A nanobody against a Streptomyces nuclear transport factor 2 family protein

The binder covers a surface of strands and adjoining loops on this nuclear transport factor 2 family protein from Streptomyces. Arginines are plentiful there, interspersed with hydrophobic side chains and backbone that is free to hydrogen-bond.

The target sequence: MPTADATAPTGLREAHRACLDAEIEGDTTTLEGLLAEDFTLTHVTGYVQPKAEWLAQMRQGRFVYHSIEEKDTAFDVDDDGTARLTARTLADATVYGTRADWRLGLATVYACHDDAWVATDRRRHLVIRAAGLVGA

The starting nanobody: EVQLVESGGGVVQPGGSLRLSCAASGFTISDYDMSWVRQAPGKGPEWVSSIFPRGGIILYADSVKGRFTISRDNSKNTLYLQMNSLRPEDTALYYCAKEDEEDFELDYSSQGTLVTVSS

Here is the predicted structure of the unmutated complex.
């Protein structure tokens, strides 16, 4: 169990909700303001996608997020004042023309600037658990 | 009872090939996301490849893409991993894993099949 599962810093849940809503709506204008200039998205395959590429591909219809369900959302504030949000997600999404239910863990790092949280890094990964060994 | 039994591991020289099998019982593999996961000595588990229920959706970790091929035979309820151009860094215990819809995760058995790539 994460030992750093603390109450979310003020405004972080709202910033995260805004990111999810913008992704589902395909609203890259809003999303651009919610992401740091050097933001990257690391995909499950290991590819580290730059912000500009991800947003351009959303505008082109190559990433379409039809719905995103989250569970087990947790927050951890690091010593430098950044916050790390983790969740397990079920995304109904079309990626490069292939629609599927994507069951992925999510980790997003947020930094607070002028009382506004922006995402600086996001990783999507498979959550892997040995039967009877993990969480027992 | 859900069971996954891996086989086909062994010792092989760099550049060699192996085909891993995962026989499943207690569920129908074509209904679930199925994956291969590996664990090298002293490391945590590493995802390798997945095959999804909807036809033709297959993903590979960048480290194995072009060298490994995941497949399944629904009549035998068996998942396969064809591993070509093997490298020493592929040495690991290999497990197959079934999606867990409730927890949004992959579960694997403790058995696995050992692949050792060495000269």
């Amino acid at each position: 169990m994460p030992t750093a599962d603390a109450t979310a810093p003020t405004g972080l849940r709202e910033a995260h909700r805004a990111c999810l809503d913008a992704e589902i709506e395909g609203d890259t204008t809003t999303l651009e303001g919610l992401l740091a200039e050097d933001f990257t998205l690391t995909h499950v395959t290991g590819y580290v996608q730059p912000k500009a590429e991800w947003l351009a591909q959303m505008r082109q219809g190559r990433f379409v997020y039809h719905s995103i369900e989250e569970k087990d959302t947790a927050f951890d504030v690091d010593d430098d004042g950044t916050a790390r949000l983790t969740a397990r997600t079920l995304a109904d999404a079309t990626v490069y023309g292939t629609r599927a239910d994507w069951r992925l863990g999510l980790a997003t790092v947020y930094a607070c600037h002028d009382d506004a949280w922006v995402a600086t890094d996001r990783r999507r990964h498979l959550v892997i658990r040995a039967a009877g060994l993990v969480g027992a | 009872e859900v069971q996954l039994v891996e086989s086909g591991g062994g010792v092989v020289q760099p550049g060699g090939s192996l085909r891993l099998s995962c026989a499943a019982s207690g569920f129908t593999i074509s209904d679930y996301d199925m994956s291969w996961v590996r664990q090298a000595p002293g490391k945590g588990p590493e995802w390798v490849s997945s095959i999804f229920p909807r036809g033709g959706i297959i993903l590979y970790a960048d480290s194995v893409k072009g060298r490994f091929t995941i497949s399944r035979d629904n009549s035998k309820n068996t998942l396969y991993l064809q591993m070509n151009s093997l490298r020493p860094e592929d040495t690991a215990l290999y497990y197959c894993a079934k999606e867990d819809e409730e927890d949004f995760e992959l579960d694997y058995s403790s058995q696995g099949t050992l692949v050792t790539v060495s000269s």

Numbering is sequential along each chain and follows no antibody scheme. All structures and changes in binding described here are computed, not measured.

At the start, the nanobody's CDR3 loop makes much of the contact. Its Leu106 and Tyr108 pair backbone to backbone along target Val127, Arg129 and Ala131, while its Phe104 lies against target Lys71, Arg88, Thr89 and Leu90. Acidic binder residues form salt bridges with target Arg88, Arg103 and Arg129, and the framework and CDR2 add packing. Each mutant is built on the running best and compared with it.

The first mutant combines E105D and Y108F, and the modelled interface deteriorates. Binder Glu105 had bridged target Arg88 and Arg129, and binder Tyr108 had rested on target Ile128, Arg129 and Ala130. A shorter acid may struggle to reach both arginines, but the mutant cannot be placed reliably, and the lost hydroxyl could matter too.

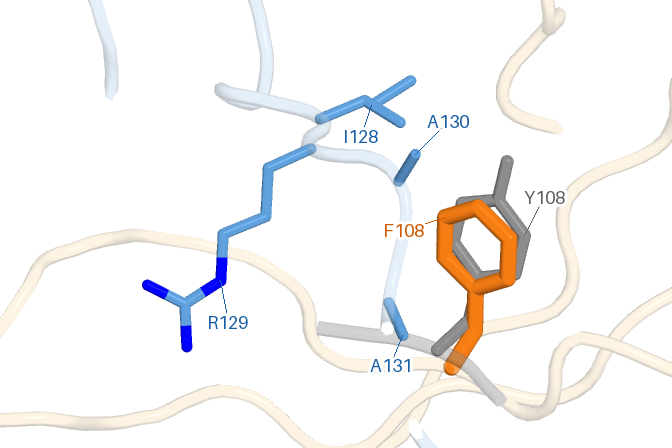
Y108F beside target Ile128, Arg129, Ala130 and Ala131, with the old side chain gray, the new one orange and target residues blue. Dashes in these pictures mark polar contacts in a single prediction; the text follows the consensus of the predictions, so the two can differ.

Pairing L59K with D103G also makes the modelled interface deteriorate. Binder Leu59 had only grazed target Val44 and Trp102, whereas binder Asp103 had a backbone hydrogen bond to target Arg88 and a salt bridge to Arg129. No dependable binding geometry emerges. Trading an acid away and adding a base plausibly suits this positive surface poorly.

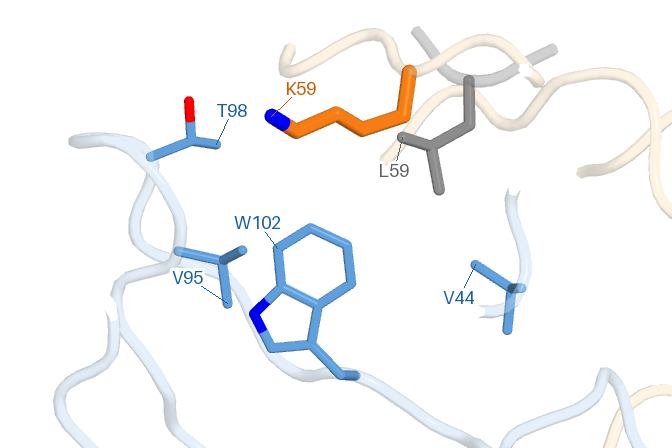
L59K near target Val44, Val95, Thr98 and Trp102.

With L106S alone, the modelled interface deteriorates. The leucine had leaned on target Leu126 while its backbone bonded to target Val127 and Arg129; with serine, the binder's placement becomes uncertain. Serine could make the same backbone bonds, so a hydrophobic side chain probably helps to shelter or position them.

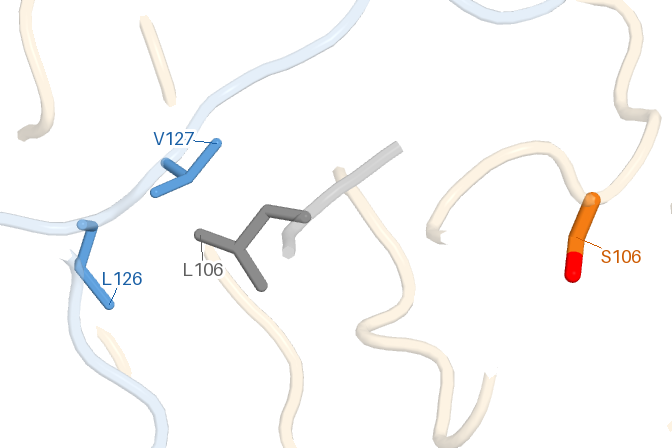
L106S, overlaid on the earlier design's pose, beside target Leu126 and Val127.

Next comes D107V, and the modelled interface improves. The aspartate had hardly reached target Arg129, but valine packs against both Arg129 and Ala131. Being β-branched, it may also favor the extended backbone in this part of CDR3. Binder Asp103 loses its salt bridge to target Arg129, apparently an affordable cost. This mutant becomes the running best.

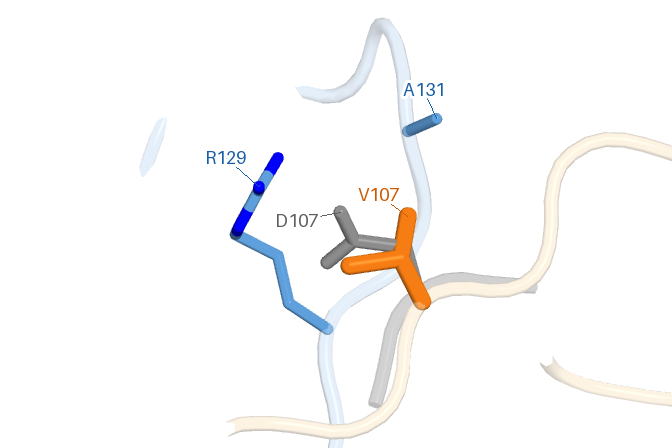
D107V with target Arg129 and Ala131.

L106F leaves the modelled interface about the same. Phenylalanine keeps the backbone bonds and the contact with target Leu126, but lacks the contact that leucine now makes with target Ile128. The ring seems an adequate hydrophobic substitute with nothing extra to offer, so leucine stays.

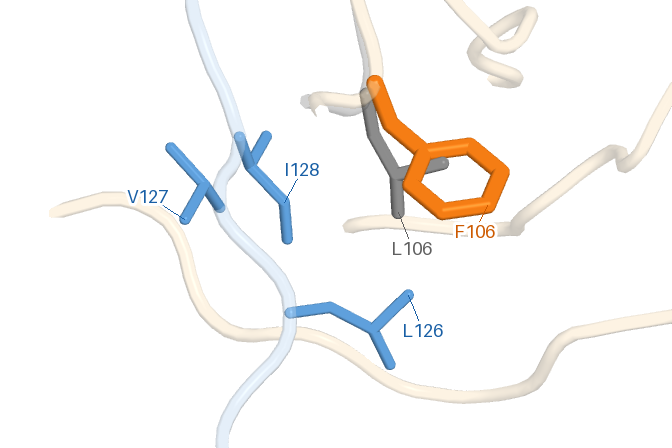
L106F beside target Leu126, Val127 and Ile128.

On making E101W, the modelled interface deteriorates. Binder Glu101 had merely brushed target Arg103, and the tryptophan mutant has no trustworthy placement. So slight a contact does not explain the result, though the bulky ring might disturb the loop.

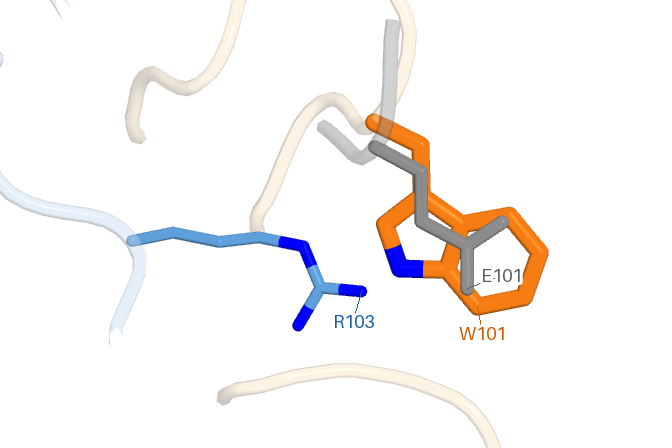
E101W near target Arg103.

The swap D100E makes little difference to the modelled interface. Binder Asp100 forms a salt bridge with target Arg129, which the longer glutamate only skims. That bridge therefore looks dispensable, but the running best keeps its aspartate.

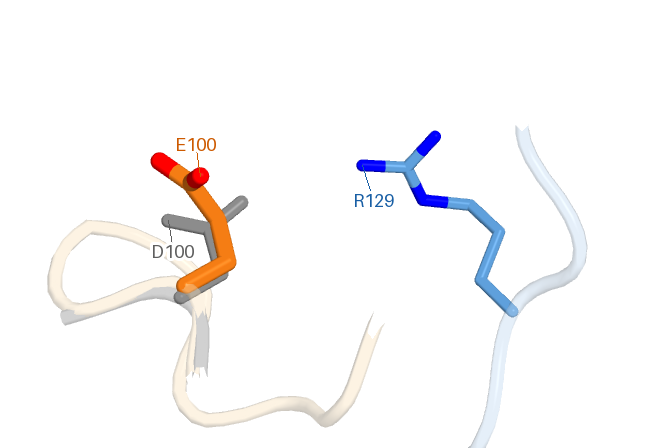
D100E beside target Arg129.

F104V causes the modelled interface to deteriorate. The phenylalanine spans target Glu69, Lys71, Arg88, Thr89 and Leu90. Valine gives up Glu69 and Leu90 and touches target Arg103 and Leu104 instead, while binder Asp103 loses its backbone hydrogen bond to target Arg88. A small hydrophobic group seems insufficient to cover this patch.

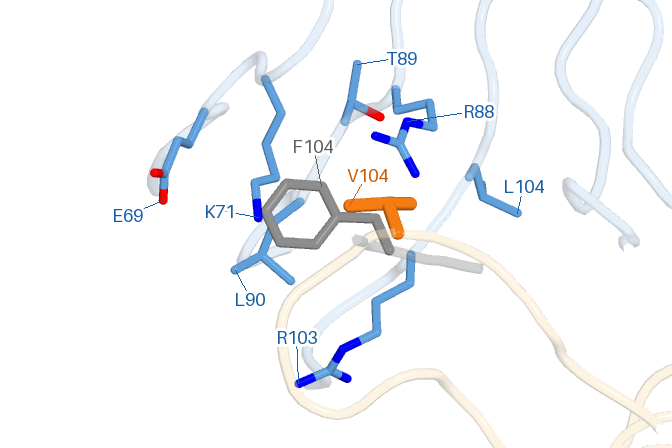
F104V among target Glu69, Lys71, Arg88, Thr89, Leu90, Arg103 and Leu104.

When I57M and F104D are made together, the modelled interface deteriorates. In CDR2, methionine keeps the contact with target Thr98 and adds Trp102. The aspartate exchanges the ring's broad packing for salt bridges to target Lys71 and Arg103. Binder Asp103 regains its bridge to target Arg129, and binder Pro45 leaves target Ile128. Given the valine result, losing the ring is the likelier cause, and the new charge pairs do not appear to replace it.

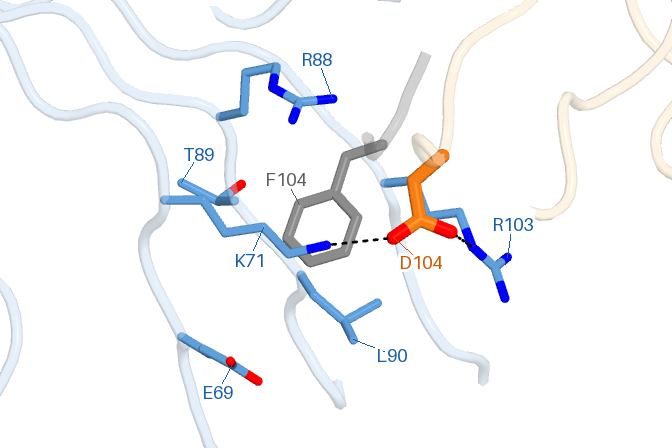
F104D among target Glu69, Lys71, Arg88, Thr89, Leu90 and Arg103.

L59S and E102Q come as a pair, and the modelled interface deteriorates severely. Binder Leu59 makes only glancing contact with target Val44 and Trp102, while binder Glu102, in CDR3, hydrogen-bonds through its backbone to target Lys71. The mutant finds no convincing position on the target. Glutamine could make the same backbone bond, so these contacts do not explain so large a drop. Losing a negative charge near a basic surface may contribute, as may losing the hydrophobic leucine, but the two cannot be separated. The running best stays as it is.

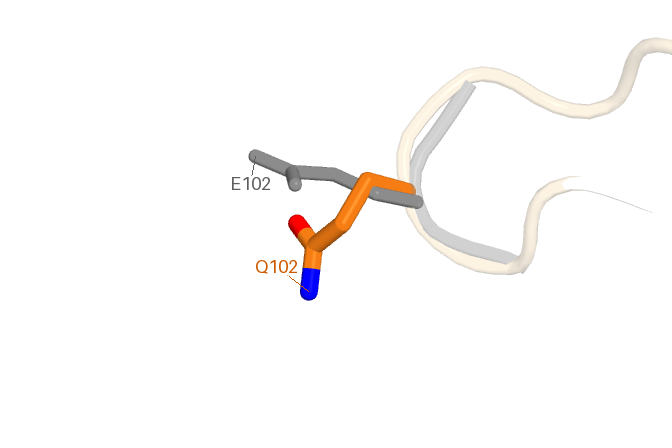
E102Q, with no target residue near enough to be drawn.

With I57L and Y108M, the modelled interface is essentially unchanged. Leucine adds target Trp102 to the existing contact with Thr98. Methionine retains the backbone bonds and the packing against target Ile128, but sheds tyrosine's packing against Arg129 and Ala130. A gain may offset a loss, or both may be minor. Neither swap is kept.

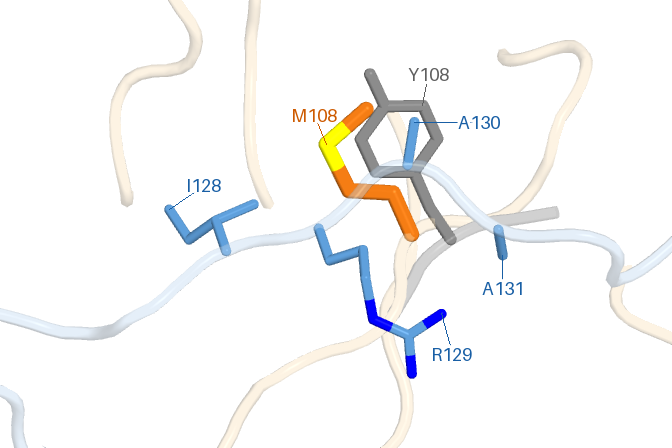
Y108M alongside target Ile128, Arg129, Ala130 and Ala131.

The mutant carrying D103E and L106M improves the modelled interface. Binder Glu103 keeps the backbone hydrogen bond to target Arg88 and adds a salt bridge with it, although it also approaches the like-charged target Asp72. Binder Met106 preserves the backbone pairing without leucine's packing. Elsewhere, binder Glu105 settles against target Arg88, binder Glu99 stops packing against target Arg103, and binder Arg54 nears target Arg99. Closer engagement of Arg88 is a plausible reason, but neither swap is tested alone. Both enter the running best.

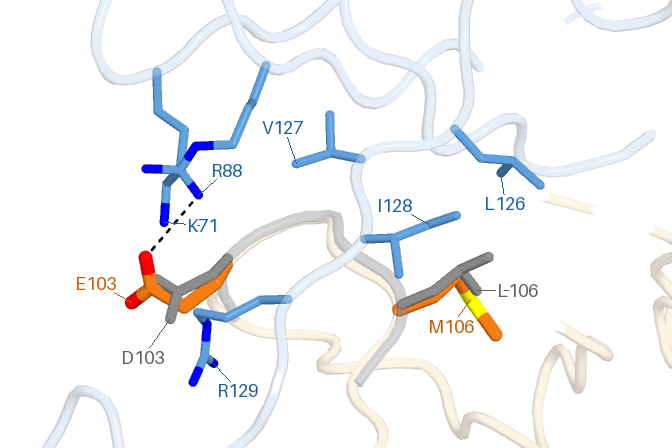
L106M and D103E with target Lys71, Arg88, Leu126, Val127, Ile128 and Arg129.

Making F104W improves the modelled interface again. Tryptophan keeps every contact of the phenylalanine and extends to target Glu70 and Arg103. Together with the valine and aspartate results, this suggests that the patch rewards a broad aromatic face, which can lie along long lysine and arginine side chains. Binder Phe52 gains packing against target Ala100, and binder Glu99 recovers it against target Arg103. The like-charge approaches disappear, as does a salt bridge from binder Arg54 to target Asp101. The tryptophan is carried forward.

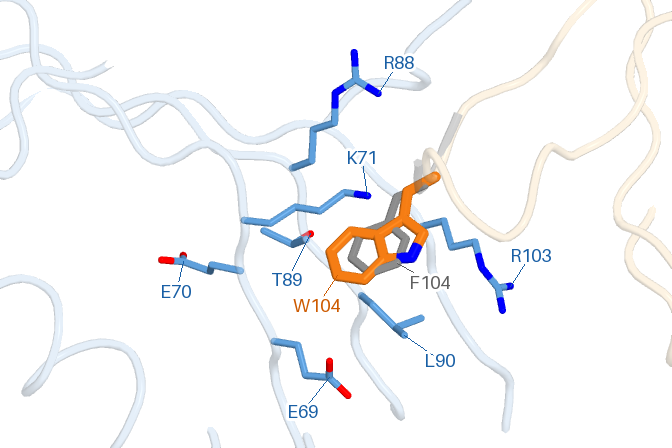
F104W among target Glu69, Glu70, Lys71, Arg88, Thr89, Leu90 and Arg103.

After P53A and I58L, both in the CDR2 region, the modelled interface improves. Neither position touches the target consistently, before or after, so direct contacts offer no explanation. Nearby, binder Arg54 recovers its salt bridge to target Asp101 while again approaching target Arg99, which may reflect a shift of the loop. The pair joins the running best.

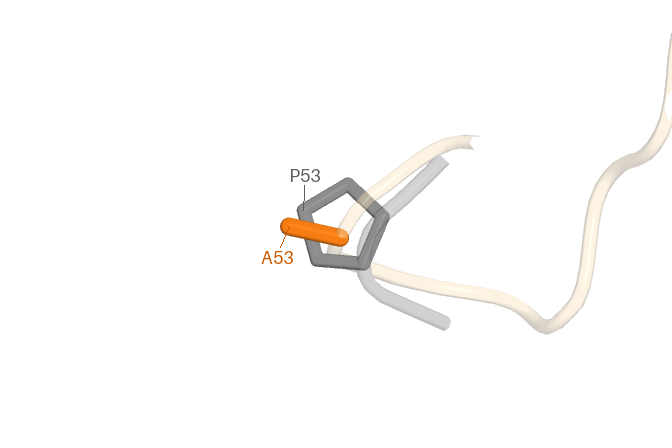
P53A, with no target residue close enough to be drawn.

Combine D33T with M106W, and the modelled interface deteriorates sharply. Binder Asp33 by now only grazes target Asp101 and Arg103, and threonine makes no lasting contact. Tryptophan keeps the backbone pairing, touches target Leu126 and hydrogen-bonds to the backbone of target Arg103. Binder Glu103 regains a bridge to target Arg88 that had lapsed, but packing is lost between binder Ile57 and target Trp102, and between binder Val107 and target Arg129. The large ring may displace its neighbors, though the contacts explain neither the size of the drop nor which swap causes it.

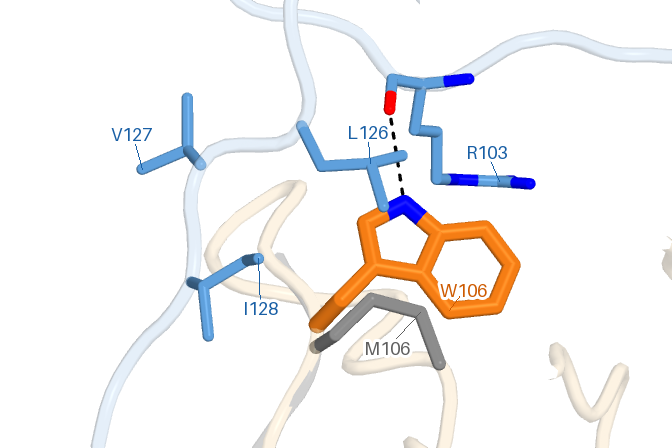
M106W with target Arg103, Leu126, Val127 and Ile128.

E101K has no appreciable effect on the modelled interface. Lysine, like glutamate, scarcely meets target Arg103, so charge seems unimportant at this position. Glutamate stays.

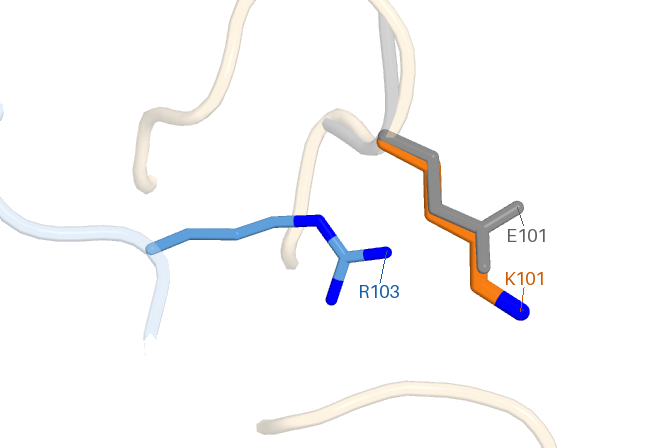
E101K near target Arg103.

With E101I, the modelled interface likewise holds steady. Isoleucine does pack against target Arg103, binder Met106 picks up target Leu126, and binder Arg54 no longer crowds target Arg99. These changes bring no clear benefit, and the swap is not kept.

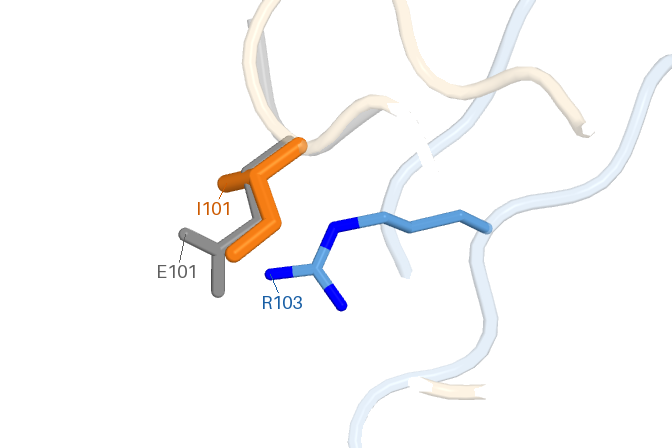
E101I beside target Arg103.

The best design overall carries P53A, I58L, D103E, F104W, L106M and D107V. Its modelled interface is greatly improved over the start and is predicted with confidence.

Its sequence: EVQLVESGGGVVQPGGSLRLSCAASGFTISDYDMSWVRQAPGKGPEWVSSIFARGGILLYADSVKGRFTISRDNSKNTLYLQMNSLRPEDTALYYCAKEDEEEWEMVYSSQGTLVTVSS

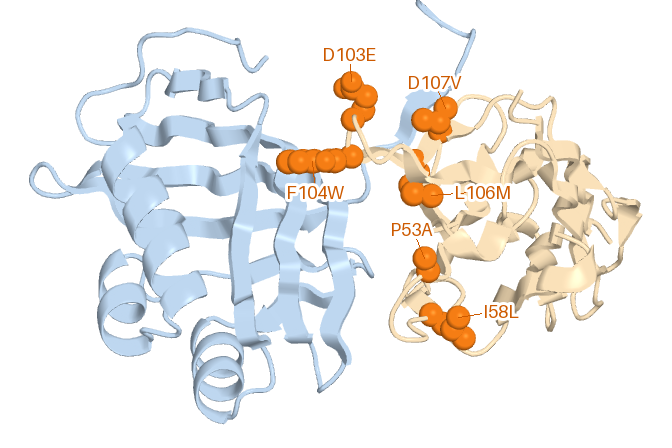
The whole final complex, with the target pale blue, the binder pale orange and side chains that differ from the start as orange spheres.

The predictions favor a binder whose residues 106 and 108 pair with the target backbone from Val127 to Ala131. Along that stretch they favor leucine, phenylalanine or methionine at binder position 106 and valine over aspartate at 107. Binder position 104 wants a large aromatic, with tryptophan the best tried, to cover the patch around target Lys71, Arg88 and Leu90. Acids at binder positions 99, 103 and 105 complement the target's arginines, while binder Val37, Trp47, Phe52 and Ile57 supply the surrounding hydrophobic packing. The predictions disfavor a small or acidic residue at binder position 104, serine at 106, and tryptophan at the otherwise tolerant 101. Shortening the acid at 105, removing it at 102 or 103, making 59 polar and placing tryptophan at 106 also look risky, although each is seen only alongside another swap.